Engineer: The target is a dual specificity protein phosphatase family protein from Planctomycetota, possibly a single domain of it, and the binder is an 82-residue minibinder.

Target sequence: MRKVEGYSLWLGNIGDMLNLTAVLDNEIRAIVDLAAEEPIPQITRDLIYHRFPLQDGAGNDSWLLDHAVSCVARLIAAGVPTLIYCSAGMSRTPAIGAAAIARTTNRELATTLRNVGRDGPTDVSPGLIADLQAILQ

Starting design: MSKMEKLKEKAEKKLKELGIEIESLKVFDSSGNVLIKDYFHEEEVAKVLEELAEEYNLEVKLVGRYEKIKRALFWIKEKEEQ

This is the structural model for those sequences.
């Protein structure tokens, strides 16, 4: 998993989530699970857990995308150490993280996507970007 | 057919010939990523991907090995220091 510069936010995948040592060492308090295709992991009772079962690419329900973005936006605004994860951590995870930052900072999604992608592996599906741009209007 | 789509086809073919199960393989304009199910073969997969990526002036990075789910994730990307 990797930390987003300037935020109490980590980006990862299901493998990072299952590495409880790393989750504990980074003092993560909230989990945002975006992986529709992955089973629900075993969660300790001390973690706040949110699940928004997104598919990669276009076609996710707009209210589901909006809820996921709003959830992350509220967590980072409150300074709650948060891990967002999906299956590979390459598309849904950086996309939702960037959209939440765009919403909380009133910045363009394209700018926040570049900032999130600068520091690590990202391959965000164009259809997902388009759907997120539509909800951030 | 774009060069990244050709890379994808070659990678799928070579990995299947090695008996490697692919969880996902996605390509974009100048990058891609490969998630494999059998991480024990990561070195063989890395060599295959590196040879293919070199044909397209790209590089490969191992993003991680995930022992509990027996997966490995590779990133095919543009070379950095240019």
């Amino acid at each position: 998993m990797r930390k987003v510069e300037g935020y109490s936010l980590w980006l990862g995948n299901i493998g990072d989530m299952l590495n409880l040592t790393a989750v504990l060492d980074n003092e993560i308090r909230a989990i945002v699970d975006l992986a529709a295709e992955e089973p629900i992991p075993q969660i300790t009772r001390d973690l706040i857990y949110h699940r928004f079962p997104l598919q990669d690419g276009a076609g996710n329900d707009s209210w589901l995308l909006d809820h996921a973005v709003s959830c992350v936006a509220r967590l980072i605004a409150a300074g709650v150490p948060t891990l967002i994860y999906c299956s590979a951590g390459m598309s849904r995870t950086p996309a939702i993280g960037a959209a939440a930052i765009a919403r909380t900072t009133n910045r363009e999604l394209a700018t926040t996507l570049r900032n999130v992608g600068r520091d690590g592996p990202t391959d965000v599906s164009p259809g997902l970007i388009a759907d997120l741009q539509a909800i951030l209007q | 057919m774009s060069k990244m789509e050709k890379l994808k086809e070659k990678a799928e073919k070579k990995l299947k010939e090695l008996g490697i199960e692919i969880e996902s393989l996605k390509v974009f304009d100048s990058s891609g990523n490969v998630l494999i199910k059998d991480y024990f073969h990561e070195e063989e997969v890395a060599k295959v991907l590196e040879e293919l990526a070199e044909e397209y002036n790209l590089e490969v990075k191992l993003v991680g090995r995930y022992e509990k789910i027996k997966r490995a994730l590779f990133w095919i990307k543009e070379k950095e220091e240019q």

How does the binder sit?

Analyst: All structures and outcomes here are computed, and none has been tested by experiment. The binder lays four strands and their loops against a site made mostly of loops. Its K26 and R71 form salt bridges with the target's D56 and E38, while its S31, N33 and W75 hydrogen-bond to the target's D123. Binder L73 and W75 rest on the target's M90, and binder Y66 and K68 reach the target's N13 to L18 stretch. This design is our initial reference.

Engineer: Binder V63, on the third strand, rests against the target's P121. What does V63P do?

Analyst: The variant is predicted to bind far more weakly, and no reliable pose emerges. Proline lacks a backbone NH and restricts the chain, so it probably disturbs the strand.

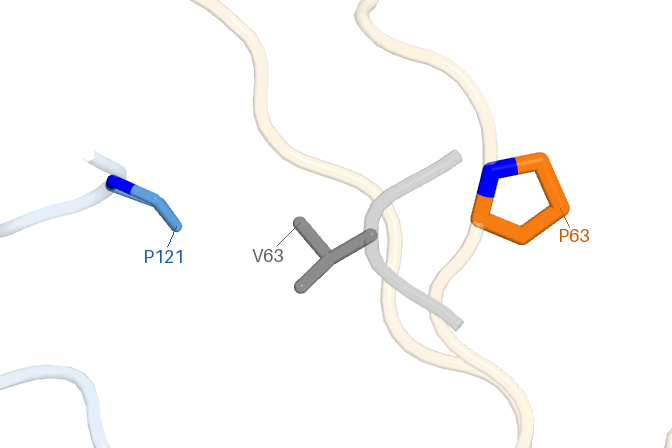
V63P overlaid on the reference pose near target P121, with the old side chain gray, the new one orange and target residues blue. In every panel, a dashed line is a polar contact in that particular model; only those that persist from model to model count as bonds in the text.

Engineer: I69, in a binder loop, only grazes the target's I14, G15 and L18. What about I69G?

Analyst: The calculation strongly disfavors it and finds no convincing placement. Such light contact hardly explains that, though glycine may leave the loop too flexible.

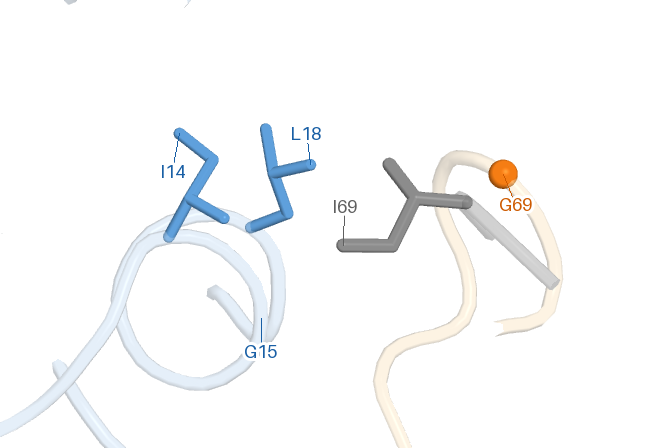
I69G overlaid on the reference pose, with target I14, G15 and L18.

Engineer: And I69L, which puts an isomer beside those same target residues?

Analyst: Predicted binding is much weaker, with no dependable pose. Leucine is similarly hydrophobic but branches farther from the backbone, so isoleucine's particular shape may matter.

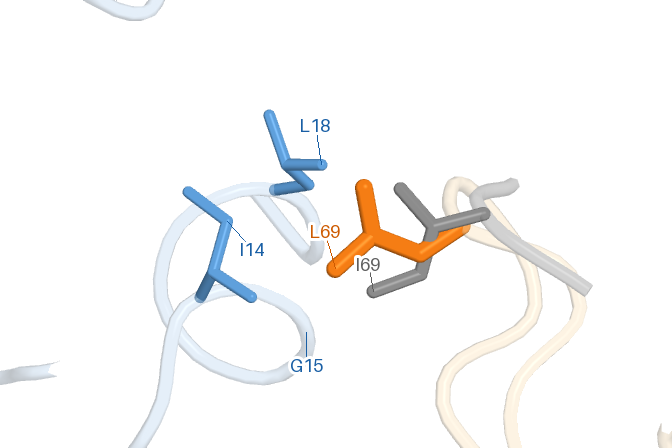
I69L overlaid on the reference pose, with target I14, G15 and L18.

Engineer: How does I69K fare at that lightly touching position?

Analyst: It is heavily disfavored too, and the complex is left uncertain. Glycine, leucine and lysine all lack isoleucine's beta branch, which I infer helps shape the loop.

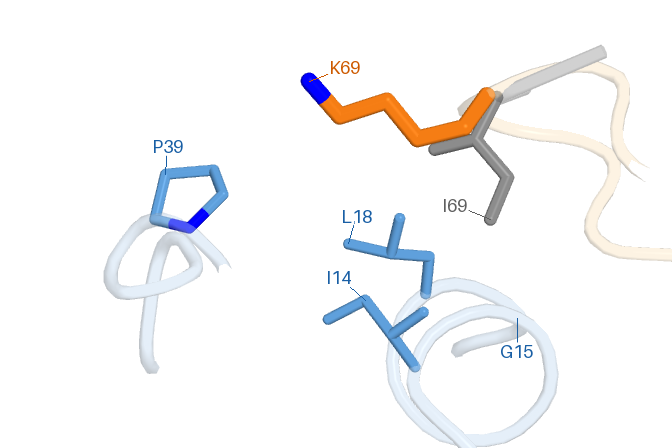
I69K overlaid on the reference pose, with target I14, G15, L18 and P39.

Engineer: Its neighbor K68 leans on the target's L18. What if K68E reverses the charge?

Analyst: Predicted binding is essentially unchanged, so the reference keeps lysine. Glutamate still meets the target's L18 and also touches N19. The aliphatic stem probably supplies the contact, with the charge mattering little.

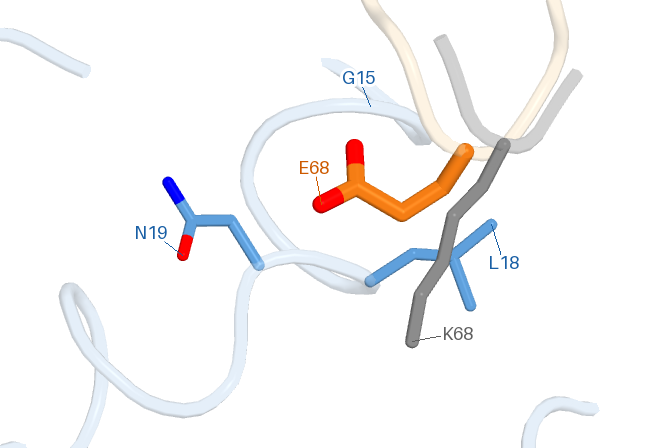
K68E with target G15, L18 and N19.

Engineer: Binder Y66, on the third strand, hydrogen-bonds to the target's N13 and lies against N13 and G15. What happens with Y66F?

Analyst: The variant is predicted to bind far more weakly and has no trustworthy pose. Only the hydroxyl is removed, which suggests that an aromatic ring here depends on that polar attachment.

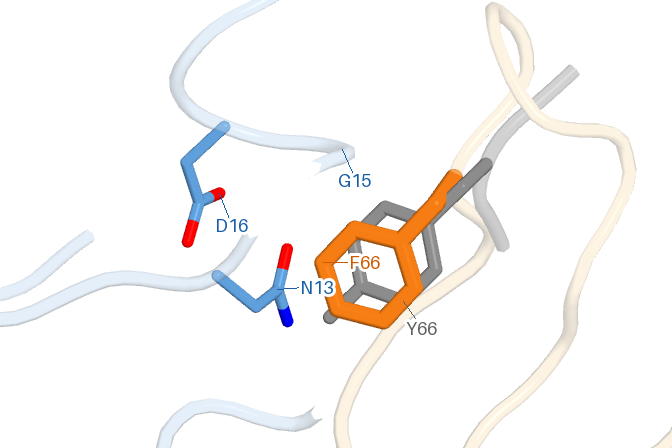
Y66F overlaid on the reference pose, with target N13, G15 and D16.

Engineer: Back at binder V63, against the target's P121, what about V63Q?

Analyst: It is strongly disfavored by the calculation, which cannot place the binder reliably. Valine suits both a strand and a nonpolar partner, and the longer, polar glutamine probably serves those roles less well.

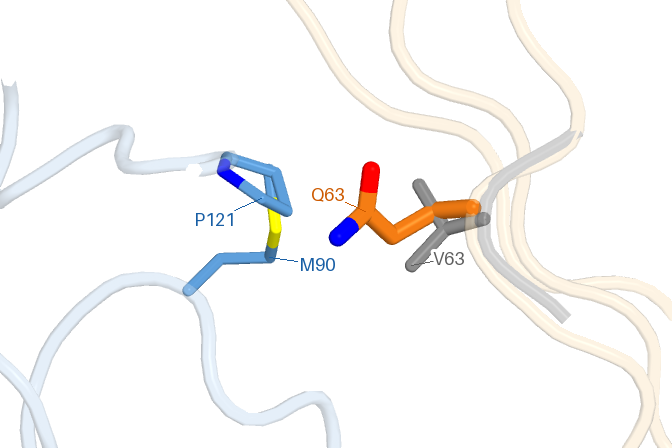
V63Q overlaid on the reference pose, with target M90 and P121.

Engineer: Take S31K, L35A and Y66F together. The binder's S31 hydrogen-bonds to target D123, its L35 brushes target S87, and its Y66 bonds to target N13.

Analyst: That variant is predicted to bind more weakly, with no clear pose. Y66F is disfavored alone and could account for this, so we learn little about the other mutations.

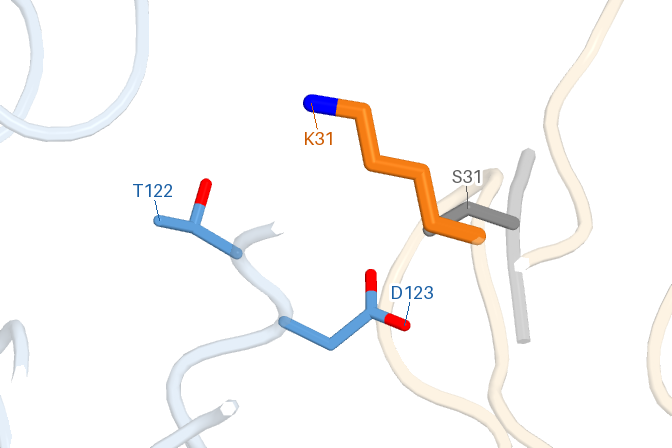
S31K overlaid on the reference pose, with target T122 and D123.

Engineer: N33, on the binder's second strand, touches the target's M90 and hydrogen-bonds to D123. What does N33Y give?

Analyst: Much weaker predicted binding, and no settled placement. Losing the small amide probably removes a link to the target's D123 that this version of the interface relies on.

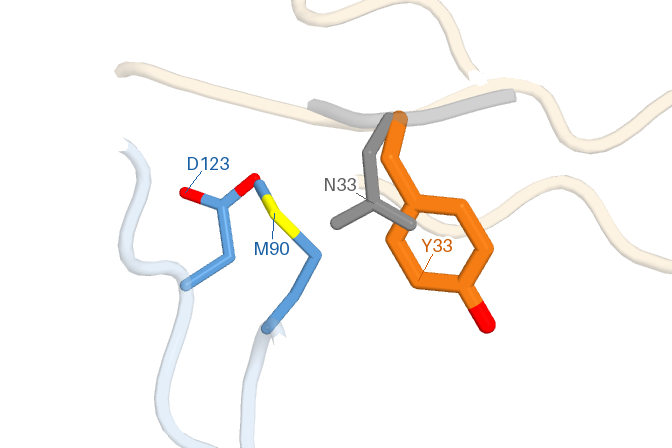
N33Y overlaid on the reference pose, with target M90 and D123.

Engineer: Now combine K26M, S31L and V63F. The original residues make the salt bridge to target D56, a hydrogen bond to target D123 and the contact with target P121.

Analyst: The calculation disfavors this by a wide margin and offers no credible complex. Nonpolar side chains cannot replace those bonds to aspartates, and phenylalanine may crowd its site, but the effects can't be separated.

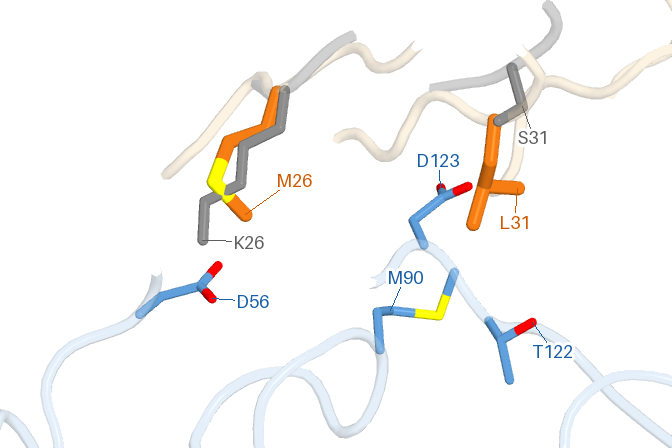
K26M and S31L overlaid on the reference pose, with target D56, M90, T122 and D123.

Engineer: F28, in a binder loop, sits against the target's D123 and P126. What about F28W?

Analyst: This variant is predicted to bind more tightly and becomes the reference. Tryptophan covers the target's D56 and D123 through P126, and hydrogen-bonds to D123, including its backbone. Binder G32 and N33 gain backbone hydrogen bonds to that aspartate, and binder K26 settles against target D56, although binder W75 loses its bond to D123. The likely advantage is a broader ring system that also carries an NH donor.

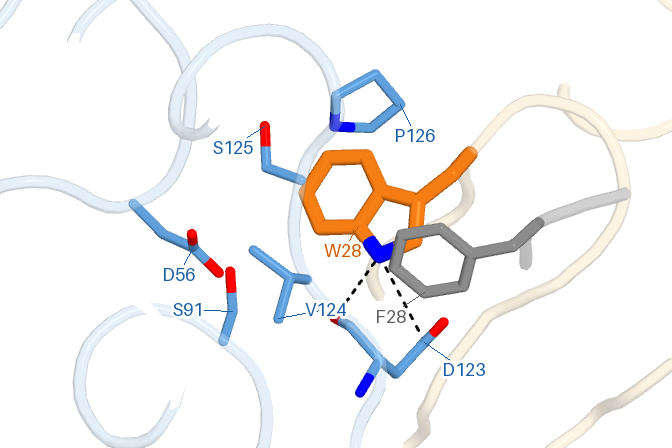
F28W with target D56, S91, D123, V124, S125 and P126.

Engineer: On that reference, consider K26R, N33Q and V63G. Binder K26 pairs with target D56 near target R92, N33 bonds to target D123 and touches M90, and V63 meets target M90 and P121.

Analyst: Predicted binding drops sharply, and the pose is unresolved. Longer polar side chains may misalign the bonds, while glycine removes packing and may loosen the strand. Any of these could be responsible.

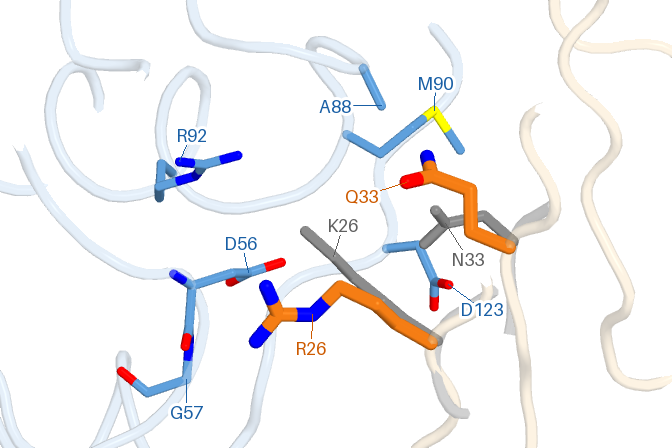
K26R and N33Q overlaid on the reference pose, with target D56, G57, A88, M90, R92 and D123.

Engineer: What about E23K, Y66M and W75K? E23, on the binder's first strand, lies near the like-charged target E38. Y66 bonds to target N13, and W75, on the fourth strand, covers target M90, P121 and D123.

Analyst: The calculation favors the combination, and all three carry into the new reference. Binder K23 just skims the target's E37 and E38, M66 lies along target N13, I14 and G15, and K75 touches target M90 while hydrogen-bonding to the backbone of T122. Binder I69 now rests on target L18, though G32 loses its bond to target D123 and N33 its contact with target M90.

Relieved repulsion and methionine's adaptable shape may both help, but no mutation can be credited alone. The bond from binder position 66 to target N13 is evidently dispensable in this setting.

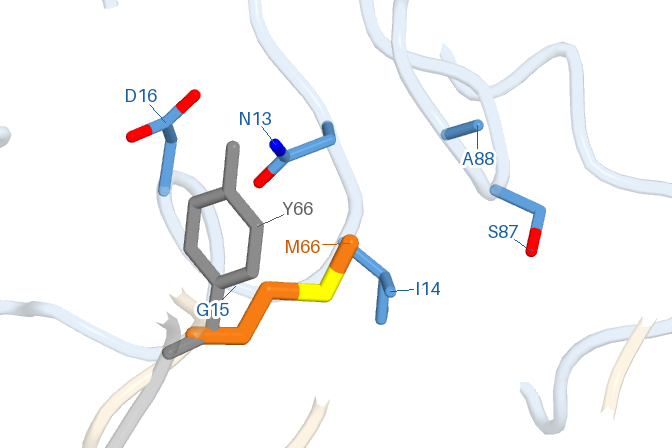
Y66M with target N13, I14, G15, D16, S87 and A88.

Engineer: Suppose we make W28F, G32D and R71E. Binder W28 spans target D56 and D123 through P126, G32 is just within reach of target D123, and R71 pairs with target E38.

Analyst: The variant is expected to bind far more weakly, with no reliable pose. It undoes the favored tryptophan and puts acids near the target's D123 and E38. Repulsion is plausible, though its share is unknown.

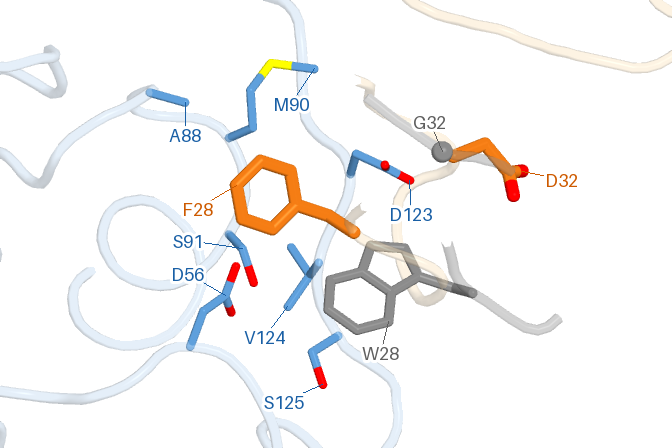
W28F and G32D overlaid on the reference pose, with target D56, A88, M90, S91, D123, V124 and S125.

Engineer: And K23N, R71L and K75I? Binder K23 skims target E37 and E38, R71 makes the E38 salt bridge, and K75 meets target M90 and the T122 backbone.

Analyst: They are strongly disfavored as a set, and no convincing complex forms in the prediction. Each removes a positive charge facing an acid-rich site, and the salt bridge and the bond from K75 cannot survive. That probably contributes, without singling out one mutation.

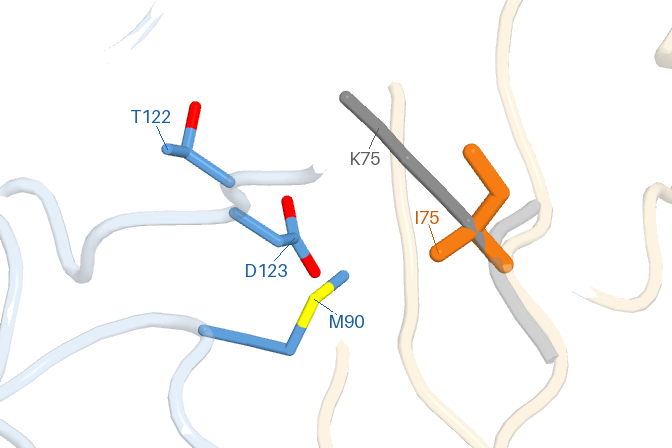
K75I overlaid on the reference pose, with target M90, T122 and D123.

Engineer: Binder N33 now bonds to target D123 through both side chain and backbone. What does N33Y do on this reference?

Analyst: Predicted binding stays about level, so asparagine remains. Tyrosine hydrogen-bonds to the target's D56 and lies on A88 and M90. Binder G32 regains its backbone bond to target D123, but binder K26 loses its salt bridge and moves clear of target R92. Gains and losses appear to cancel. The same mutation is strongly disfavored in the starting design, so its effect depends on the rest of the binder.

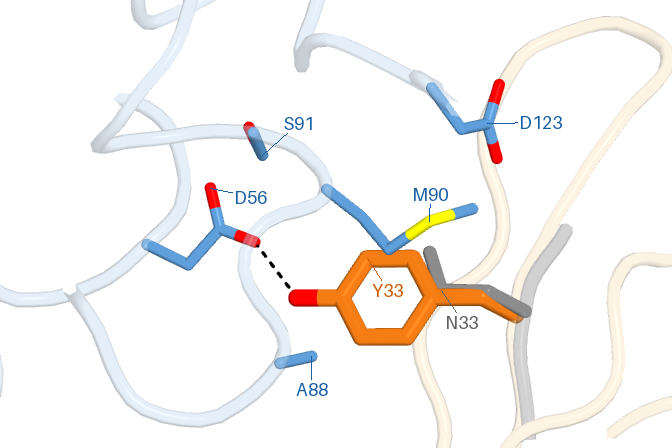
N33Y with target D56, A88, M90, S91 and D123.

Engineer: L35, on the binder's second strand, makes only glancing contact with the target's S87. How about L35M?

Analyst: It is predicted to bind more tightly, and the reference takes it on. Methionine rests against the target's A88, and binder N33 recovers its contact with target M90. The unbranched, flexible chain probably reaches nonpolar surface that leucine misses.

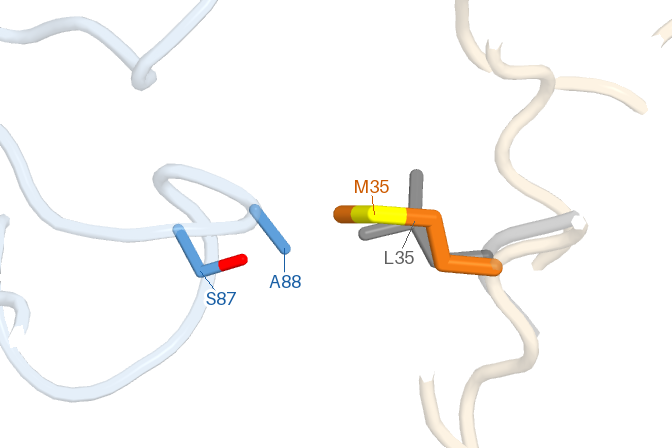
L35M with target S87 and A88.

Engineer: Consider W28Y, M35F and M66H. Binder W28 bonds to target D123 and lies among D56, G57, S125 and P126, M35 touches target A88, and M66 follows target N13 to G15.

Analyst: The calculation disfavors this heavily and gives no dependable pose. Tyrosine cannot copy the indole's shape or donor position, and rigid rings may fit poorly where the methionines bend. Which matters most is unresolved.

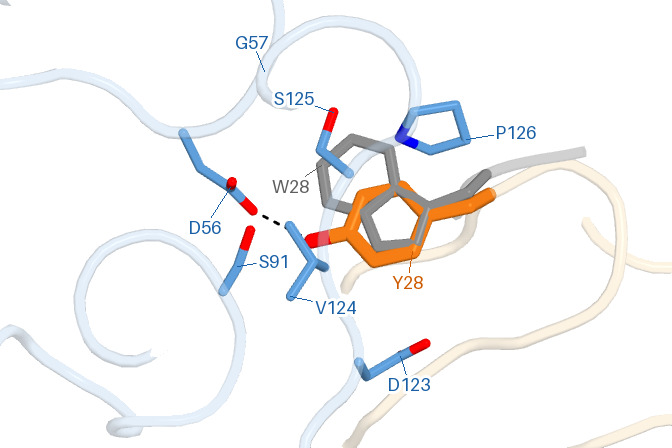
W28Y with target D56, G57, S91, D123, V124, S125 and P126.

Engineer: L73, on the binder's fourth strand, sits on the target's A88 and M90. What does L73D do?

Analyst: Predicted binding is far weaker, and the binder has no clear placement. Aspartate would press a charge against a nonpolar patch, probably losing both packing and favorable hydration.

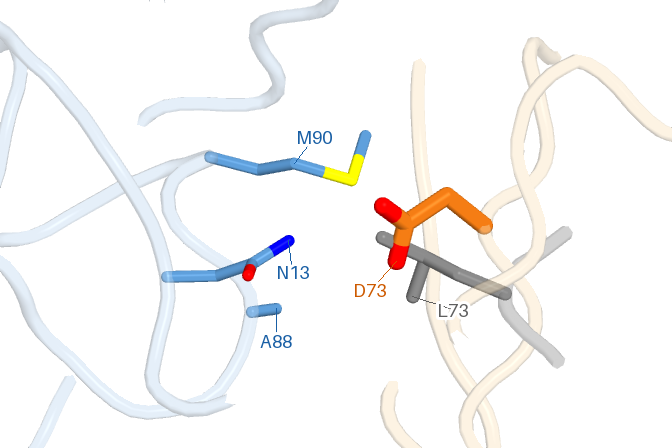
L73D overlaid on the reference pose, with target N13, A88 and M90.

Engineer: Which design comes out best overall?

Analyst: The one carrying E23K, F28W, L35M, Y66M and W75K. It is predicted to bind far more tightly than the starting design, and its interface is modelled with confidence.

Final design: MSKMEKLKEKAEKKLKELGIEIKSLKVWDSSGNVMIKDYFHEEEVAKVLEELAEEYNLEVKLVGRMEKIKRALFKIKEKEEQ

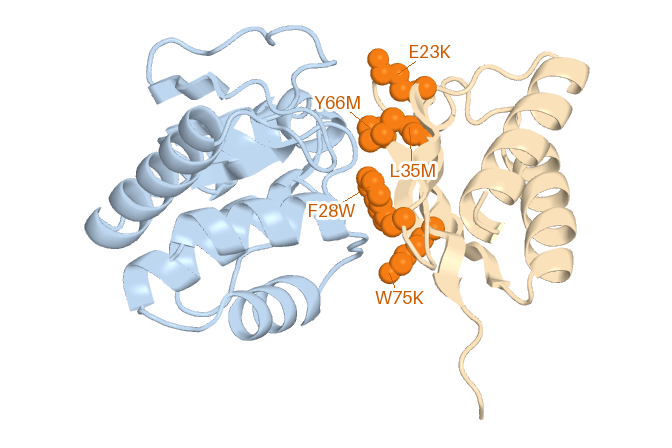
The whole final complex, with the target pale blue, the binder pale orange and side chains that differ from the start as orange spheres.

Engineer: So what does this target want from a binder?

Analyst: The predictions favor hydrogen bonds around the target's D123, supplied by binder W28, S31 and N33, with the tryptophan also covering the neighboring loops. Over the target's A88, M90 and P121, they favor nonpolar side chains of moderate size: binder M35, V63 and L73. Binder M66 and I69 cover the target's N13 to L18 stretch, with isoleucine preferred over every alternative tried at 69.

Positive groups accompany this packing. Binder K26 and R71 pair with target D56 and E38, K23 lies near target E37 and E38, and K75 reaches the target's T122 backbone, though the evidence for these comes from combined mutations. Binder position 68 accepts either charge.

The calculation argues against proline or glutamine at binder position 63, phenylalanine at 66 and aspartate at 73. Less directly, it warns against facing the target's acids with more acids, or stripping away the binder groups that bond to them.